Student: This site on flagellar protein FlbD from Actinomycetes sets an aspartate among nonpolar proline, leucine and valine side chains. How can an antibody Fv satisfy that charge while covering the greasy surface around it?

The target sequence: MILVTRLNGPAFALNPDLVERADCTPDTVITLVDGTKYVIAESVPEFIELVRTYRASLISAAQRMEPTPEPVFDDDPDSDSADVTNVVPLHRKER

The starting Fv: VH: EVQLVESGGGLVQPGGSLKLSCAASGFTFSDLNMNWVRQAPGKGLEWVARIFVEEFDYDTYYADSVKDRFTISRDDSKNTAYLQMNNLKTEDTAVYYCARDDNETRSYVGYWGQGTLVTVSS VL: QTVVTQEPSLTVSPGGTVTLTCGSSTGAITENNSVNWVQQKPGQAPRGLIGSTSIRGSGTPARFSGSLLGGKAALTLSGVQPEDEAEYYCLLRDRGELVFGGGTKLTVL

The predicted pose of the binder on its target:
Amino acid sequence: MILVTRLNGPAFALNPDLVERADCTPDTVITLVDGTKYVIAESVPEFIELVRTYRASLISAAQRMEPTPEPVFDDDPDSDSADVTNVVPLHRKER
Amino acid sequence: EVQLVESGGGLVQPGGSLKLSCAASGFTFSDLNMNWVRQAPGKGLEWVARIFVEEFDYDTYYADSVKDRFTISRDDSKNTAYLQMNNLKTEDTAVYYCARDDNETRSYVGYWGQGTLVTVSS
Amino acid sequence: QTVVTQEPSLTVSPGGTVTLTCGSSTGAITENNSVNWVQQKPGQAPRGLIGSTSIRGSGTPARFSGSLLGGKAALTLSGVQPEDEAEYYCLLRDRGELVFGGGTKLTVL
Repeated sequence: MILVTRLNGPAFALNPDLVERADCTPDTVITLVDGTKYVIAESVPEFIELVRTYRASLISAAQRMEPTPEPVFDDDPDSDSADVTNVVPLHRKER
Repeated sequence: EVQLVESGGGLVQPGGSLKLSCAASGFTFSDLNMNWVRQAPGKGLEWVARIFVEEFDYDTYYADSVKDRFTISRDDSKNTAYLQMNNLKTEDTAVYYCARDDNETRSYVGYWGQGTLVTVSS
Repeated sequence: QTVVTQEPSLTVSPGGTVTLTCGSSTGAITENNSVNWVQQKPGQAPRGLIGSTSIRGSGTPARFSGSLLGGKAALTLSGVQPEDEAEYYCLLRDRGELVFGGGTKLTVL
């Protein structure tokens, strides 16, 4: 989620994975993959930077996450099960 | 040919009301945002108000000098924008222009009408 | 309240080059400000010249160019003609509102 600003003031959270395109006409219009459109105060270059920064921060945060130990099951002592890290899946969708 | 024709100007007393019209032709009116801009005699241009298309719920924006007194509106079935002016003051005396967005140049005021004169005088 | 500042008047000889500037009280002007330039000849309605800092309108002569210069928007006229004598306004967006500069009166002598 990234914060973008309505022309009338309040910011809102936008899922950048649902964005199809951004146009300057002359206001910045964001078109979602379902055809929904928003007018935002950020320029097209500012919007691109917000998305880039968001995706970079997710990668940086994931690289610093410590593994969460999984429960050890004793019902199979010959199991080659490794401690599987509970890594929360990153929610990035290409559209 | 893109044409914007303003009408409804005239002489009005302070505290009075007036409604301006901007008749549009030569383009798809419902696709484009509209503006009102005014020019007091011998002065520069002052943006007054803008209105978005139906897709953006006809959102409106106003200059502080006219907020709560003026109302911009549009009727897409008549290809016409309006400016309702209430509680008029002598400082509202100006030529009022309507202007249209231009998507190709990314301009807020790409096309202009010829203007209509509003005179607020006792 | 955003204040947009332009030179009140400038003079140029026919065939000369002149640069008009547009500054904002809120900071340096960038591509993100999407500056428009408008021309108004005496006794006439205004006419759009340039949108989005540098994009000429279809009727805008090539001698007009828009750019950014030293934290200001700039309109440069190269090879000025007598018919370029006019008032020139810049226009900035401030959120959903629009703000004109005070205008520059260009005299061609």

Tutor: The structures and binding effects here, however plausible, are predictions rather than measurements. Numbering runs sequentially along each chain, without an antibody scheme.

At the start, heavy-chain R50 forms a salt bridge with target D27, while heavy-chain F52 and F56 together cover target L7, D27, V29, K37 and V39. CDR-H3 lies along target C24 to D27. Light-chain R93 hydrogen-bonds to the backbone of target A41, and light-chain N32 to target S43.

Student: Would heavy-chain Y108W improve on the starting design?

Tutor: Yes, a predicted improvement, and it carries forward. The CDR-H3 tyrosine rests against target P26 and D27. Tryptophan keeps the proline contact and adds a hydrogen bond to D27, which also gains a salt bridge from light-chain R93. Better pairing of the aspartate probably outweighs some packing lost elsewhere.

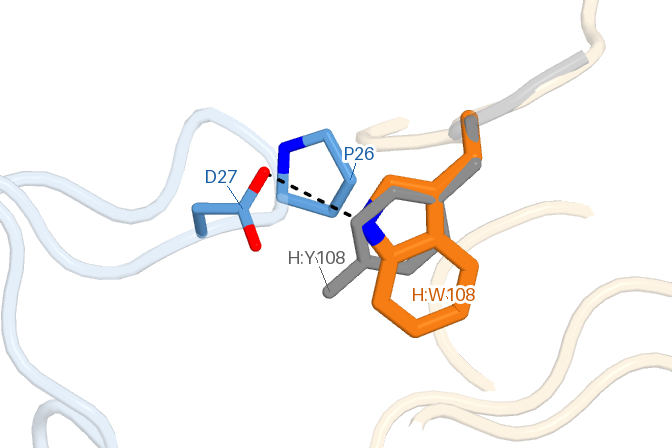
Heavy-chain Y108W beside target P26 and D27, with the old side chain gray, the new one orange and target residues blue. These views use one predicted model apiece and draw its polar contacts as dashes; the text counts only contacts that most of the models share.

Student: Does heavy-chain E55D/W108L with light-chain S34W weaken binding?

Tutor: Yes, the predicted loss is large. Beforehand, heavy-chain E55 touches target K37, heavy-chain W108 engages target P26 and D27, and light-chain S34 grazes that proline. The variant cannot be placed reliably on the target, so no new contacts explain the result.

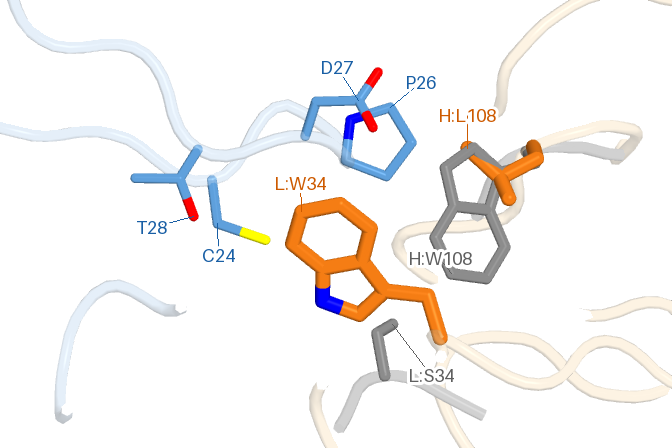
Light-chain S34W and heavy-chain W108L, with target C24, P26, D27 and T28.

Student: Any binding penalty from heavy-chain W108I with light-chain N32W?

Tutor: Yes, a penalty is predicted. Isoleucine still meets target P26 but cannot hydrogen-bond to D27. In CDR-L1, the new tryptophan lies against target C24, V44 and P45, giving up asparagine's bond to S43. Added nonpolar contact apparently fails to repay the polar losses.

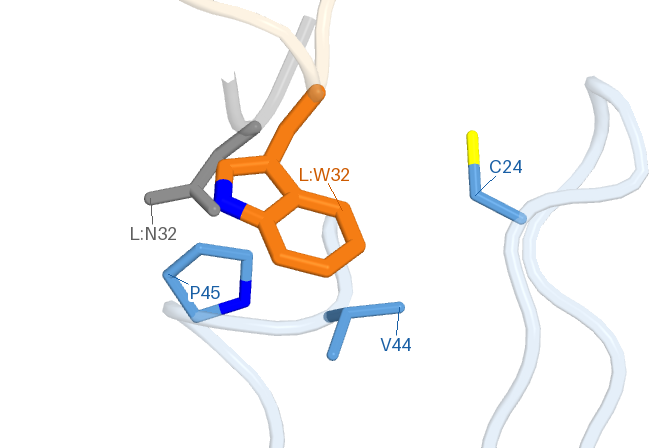
Light-chain N32W near target C24, V44 and P45, with the old binder laid onto the new pose.

Student: Which way does affinity move with light-chain R93G?

Tutor: Downward, as modelled. This CDR-L3 arginine touches target L7, pairs with D27 and hydrogen-bonds to the A41 backbone. Glycine has no side chain to do any of that, and the backbone bond between light-chain G96 and target L7 also goes.

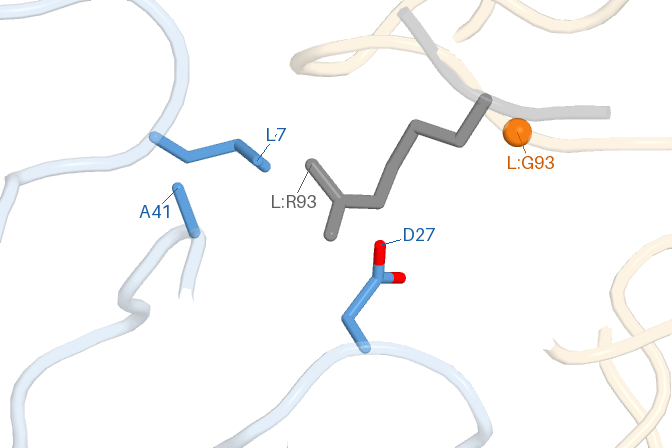
Light-chain R93G with target L7, D27 and A41.

Student: Should I worry that light-chain R93F might wreck binding?

Tutor: Yes, binding is predicted to worsen sharply. Phenylalanine contacts target L7 and A41 but offers neither the salt bridge nor the hydrogen bond, and light-chain N32 loses its bond to target S43. Bulk alone seems a poor replacement for arginine's polar tip.

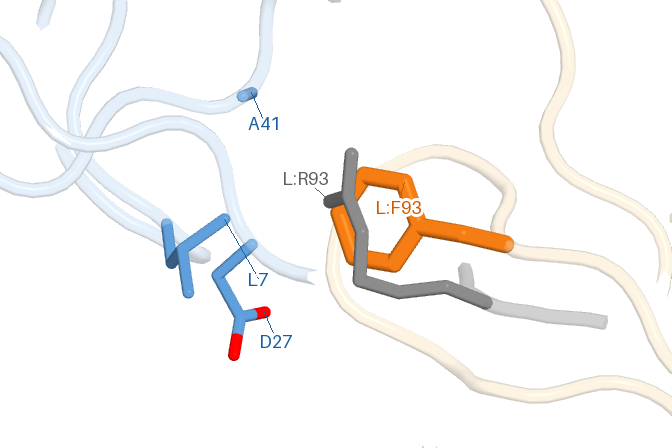
Light-chain R93F with target L7, D27 and A41.

Student: Is heavy-chain N103H/R106Q affinity-enhancing, affinity-reducing or neutral?

Tutor: Affinity-enhancing in the predictions, so both CDR-H3 substitutions join the best design so far. Histidine settles against target T25, which asparagine only brushes, and glutamine keeps arginine's contacts with target C24 and P26. The fuller T25 contact may help, but this trial cannot separate the two changes.

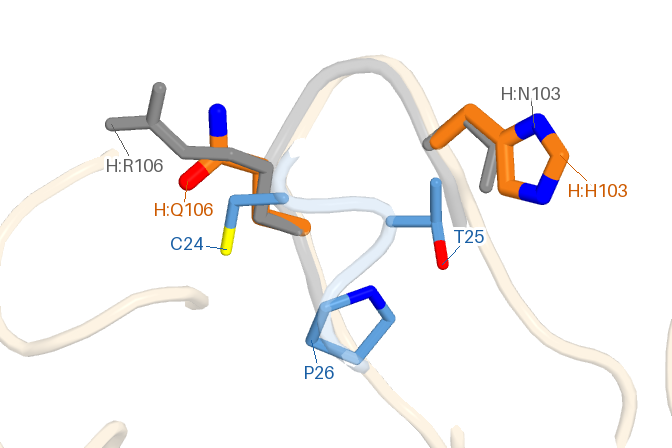
Heavy-chain N103H/R106Q along target C24, T25 and P26.

Student: Would switching to heavy-chain V53S/E55D/W108Y improve our binder?

Tutor: No, it is a large predicted setback. Heavy-chain position 53 makes no lasting contact either way, and the new aspartate stays against target K37, adding a backbone hydrogen bond. The tyrosine, however, loses tryptophan's hold on target P26 and D27, a plausible contributor.

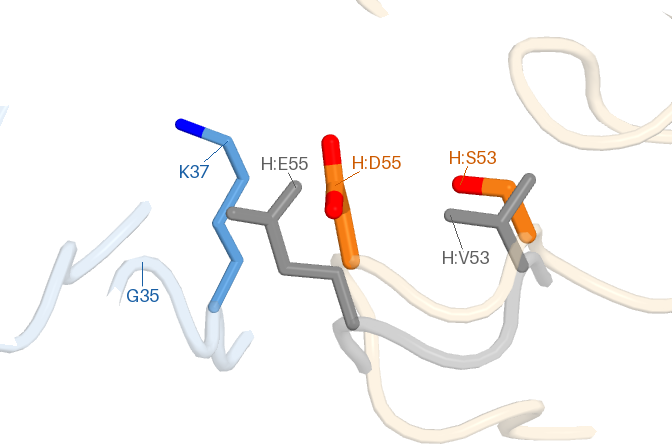
Heavy-chain V53S/E55D near target G35 and K37, with the old binder laid onto the new pose.

Student: Does heavy-chain L32Y/W108Y weaken binding?

Tutor: Yes, it is expected to. Heavy-chain position 32, in CDR-H1, has no stable target contact before or after. Heavy-chain Y108 reaches target P26 without bonding to D27, and heavy-chain Y61 slips off target L7. Either loss could matter.

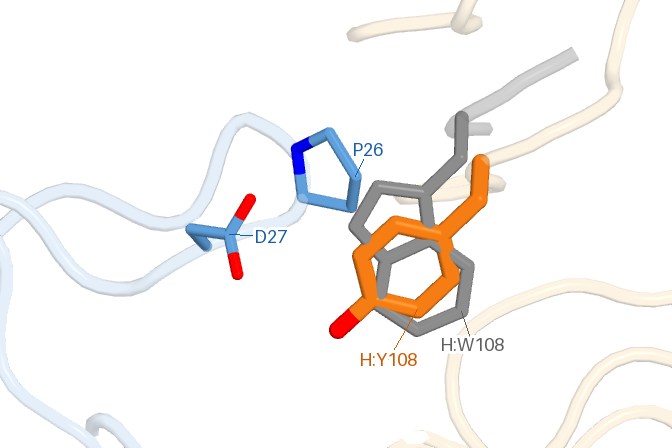
Heavy-chain W108Y with target P26 and D27.

Student: Is there a cost to heavy-chain W108I with light-chain R95M?

Tutor: Yes, computed binding suffers. Methionine finds target T5, whereas the arginine only skims L7 and N8. Isoleucine keeps target P26 but again gives up the D27 hydrogen bond, which the new contact may be unable to offset.

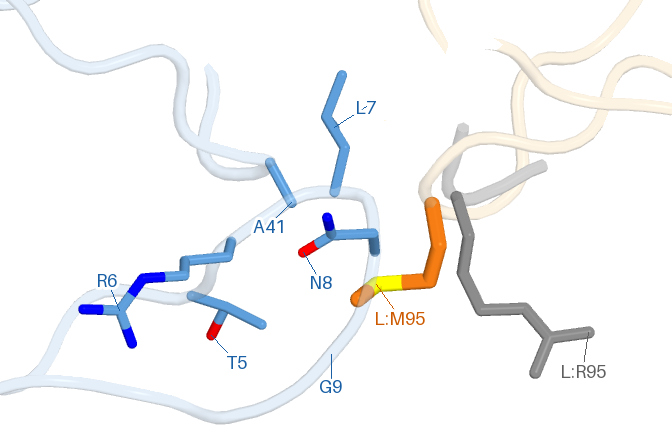
Light-chain R95M near target T5, L7 and N8.

Student: Where does heavy-chain F52V take the affinity?

Tutor: Far downward, by prediction. The CDR-H2 phenylalanine spans target L7, D27 and V39, while valine holds none of them, presumably because it is too short. Heavy-chain E55 gains a salt bridge with target K37 without rescuing the design. As a lone substitution, this is direct evidence for the ring's value.

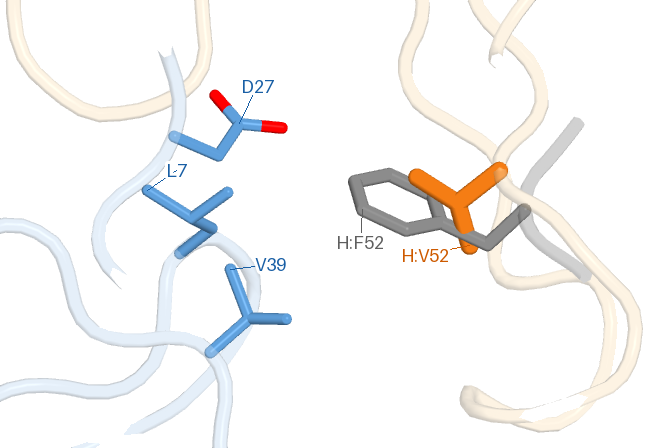
Heavy-chain F52V with target L7, D27 and V39.

Student: Should I be concerned about heavy-chain D102E with light-chain R93Q?

Tutor: Yes, modelled binding is much weaker. In the best design so far, light-chain R93 lies against target L7 and A41 and bonds to the A41 backbone. The shorter glutamine merely grazes target L7 and D27. The heavy-chain glutamate also loses aspartate's faint touch on target T25, though the earlier trials make the arginine the likelier cause.

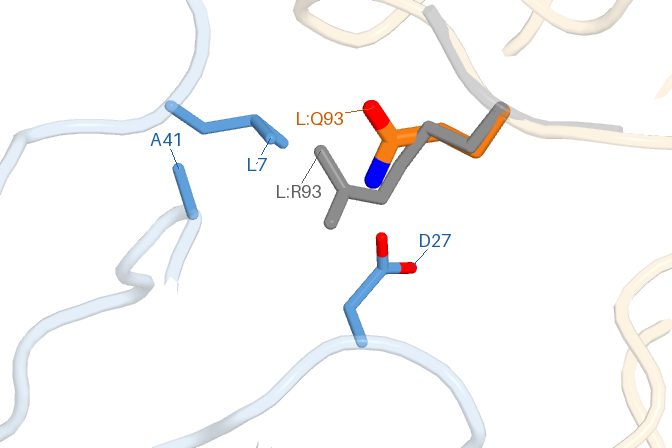
Light-chain R93Q with target L7, D27 and A41.

Student: How would you categorise heavy-chain F52M with light-chain R93K/G96A?

Tutor: Strongly affinity-reducing, as computed. Methionine retains only target V39 from the phenylalanine's patch. Lysine keeps the positive charge but loses the bond to target A41, hinting that arginine's reach and shape matter too. Alanine sits more firmly on target L7 than glycine does, but the individual effects cannot be untangled.

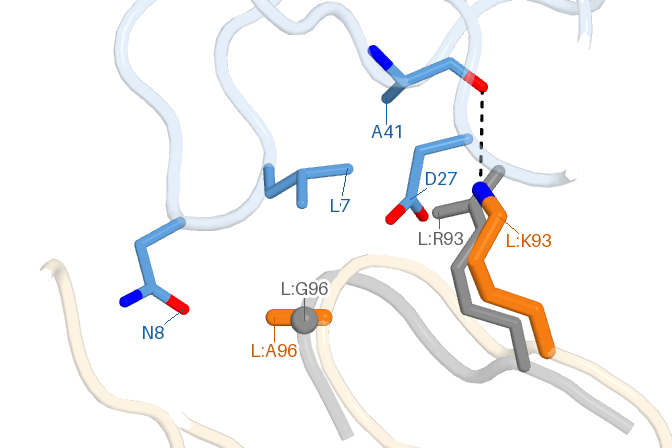
Light-chain R93K/G96A with target L7, N8, D27 and A41.

Student: Would heavy-chain N33G/F52L with light-chain S34Y be a step up?

Tutor: No, a predicted setback. Where serine just skims target P26, the tyrosine contacts C24 and S43 and bonds to the V44 backbone. But leucine scarcely reaches the phenylalanine's patch, and glycine drops asparagine's glancing contact with target D27. The light-chain gains seem too small to compensate.

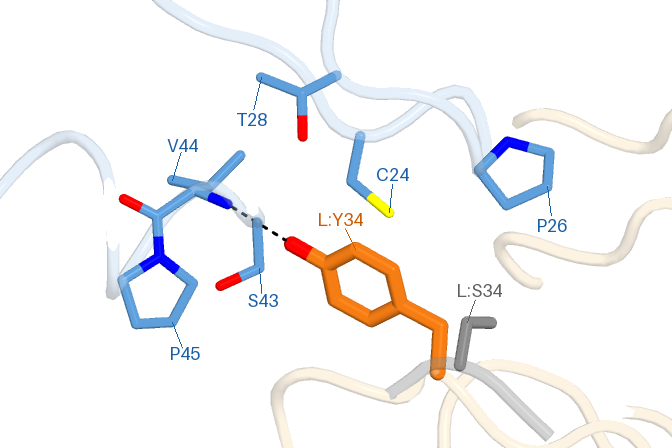
Light-chain S34Y near target C24, P26, S43 and V44.

Student: Does heavy-chain F56L/W108Y/G110A weaken binding?

Tutor: No, it strengthens predicted binding, and this becomes the best design so far. Leucine in CDR-H2 covers target V29, K37, Y38 and V39 just as phenylalanine does. This time the tyrosine both rests on target P26 and D27 and hydrogen-bonds to D27. Heavy-chain position 110 makes no steady contact either way. Alanine there might stiffen CDR-H3, but no single substitution can take the credit.

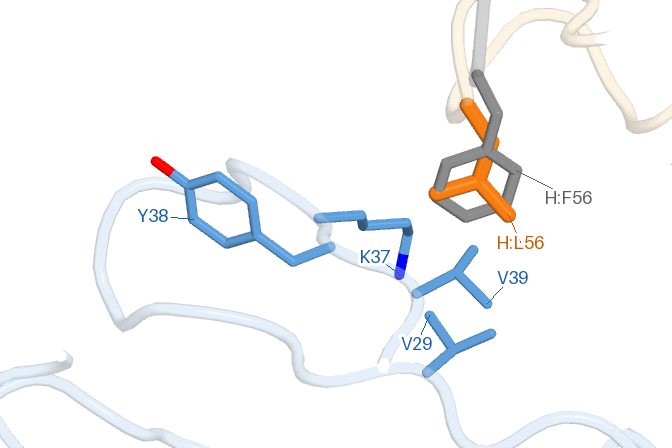
Heavy-chain F56L with target V29, K37, Y38 and V39.

Student: Any penalty from heavy-chain R50T/Q106A?

Tutor: Yes, the predictions show one. Threonine gives up the CDR-H2 arginine's salt bridge to target D27, and alanine touches target P26 where glutamine touches C24. Light-chain R93 also loses its bond to target A41. Taking a charged partner from the aspartate is probably part of the cost.

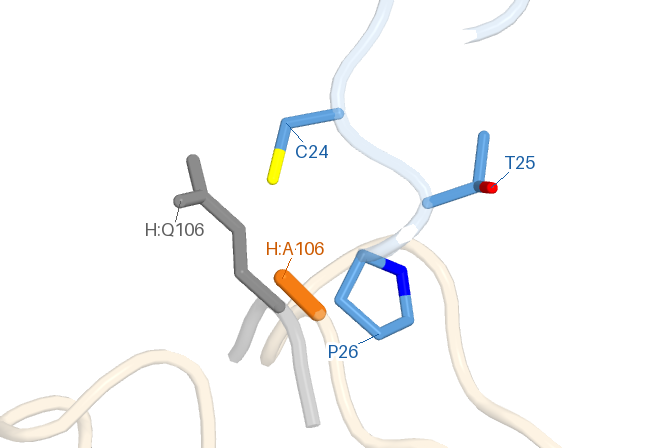
Heavy-chain Q106A with target C24, T25 and P26.

Student: Which direction does affinity go with heavy-chain R50W plus light-chain G96Q?

Tutor: Steeply downward, as modelled. Tryptophan lies against target D27 without balancing its charge, and heavy-chain Y108 loses its grip on that residue. Glutamine contacts target L7 and N8, with a backbone bond to L7 replacing glycine's to N8. Covering a carboxylate while removing its polar partners is generally costly, and may be here.

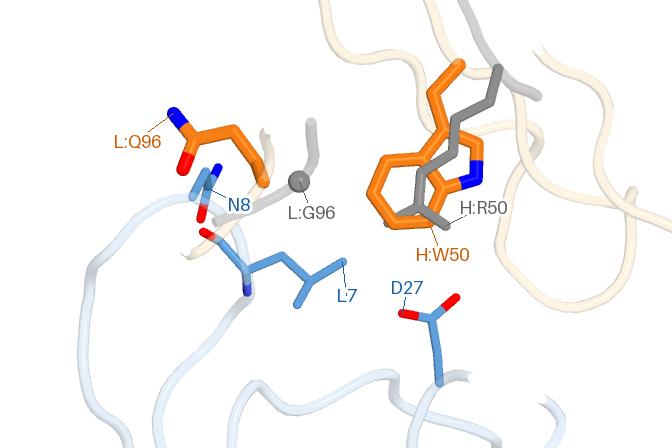
Light-chain G96Q and heavy-chain R50W, with target L7, N8 and D27.

Student: Is there reason to worry about heavy-chain D101Y/Y108H with light-chain N32R?

Tutor: Yes, binding is expected to be far worse. The new tyrosine removes a negative charge near target D27 and covers T25 and P26, while the arginine forms salt bridges with target E42 and E46. Those look attractive, but histidine lacks the bond to target D27, the light-chain bond to target S43 goes, and heavy-chain H103 leaves target T25. The contacts only partly explain so large a drop.

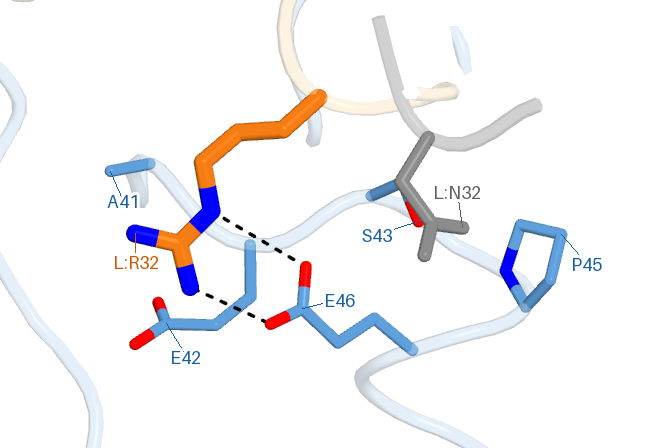
Light-chain N32R near target E42, S43 and E46.

Student: Which design comes out best overall?

Tutor: The one carrying heavy-chain F56L/N103H/R106Q/G110A, with heavy-chain position 108 back at tyrosine and the light chain unchanged. It is predicted to bind far better than the start, with a confidently modelled interface.

Its sequence: VH: EVQLVESGGGLVQPGGSLKLSCAASGFTFSDLNMNWVRQAPGKGLEWVARIFVEELDYDTYYADSVKDRFTISRDDSKNTAYLQMNNLKTEDTAVYYCARDDHETQSYVAYWGQGTLVTVSS VL: QTVVTQEPSLTVSPGGTVTLTCGSSTGAITENNSVNWVQQKPGQAPRGLIGSTSIRGSGTPARFSGSLLGGKAALTLSGVQPEDEAEYYCLLRDRGELVFGGGTKLTVL

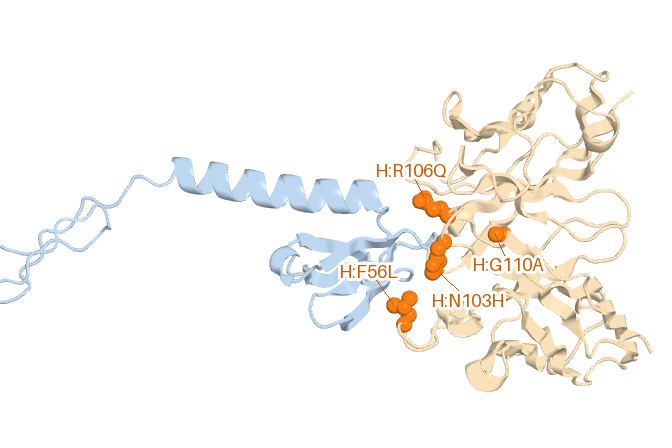
The whole final complex, with the target pale blue, the binder pale orange and side chains that differ from the start as orange spheres.

Student: So what does this target want from a binder?

Tutor: The predictions favor polar partners for target D27, surrounded by nonpolar packing. That means arginine at heavy-chain 50 and, at heavy-chain 108, an aromatic residue that covers target P26 while hydrogen-bonding to D27. Tryptophan or tyrosine can serve, though tyrosine makes that bond only in some sequence contexts.

They also favor phenylalanine at heavy-chain 52, spanning target L7 to V39, and arginine at light-chain 93, reaching the target A41 backbone. Single substitutions support both. On evidence from combined changes, leucine suffices at heavy-chain 56, histidine and glutamine suit heavy-chain 103 and 106, and light-chain N32 is worth keeping for its bond to target S43.

Avoid shrinking heavy-chain F52, replacing either key arginine, or trading the polar bonds to target D27 for extra contacts around the edge of the site.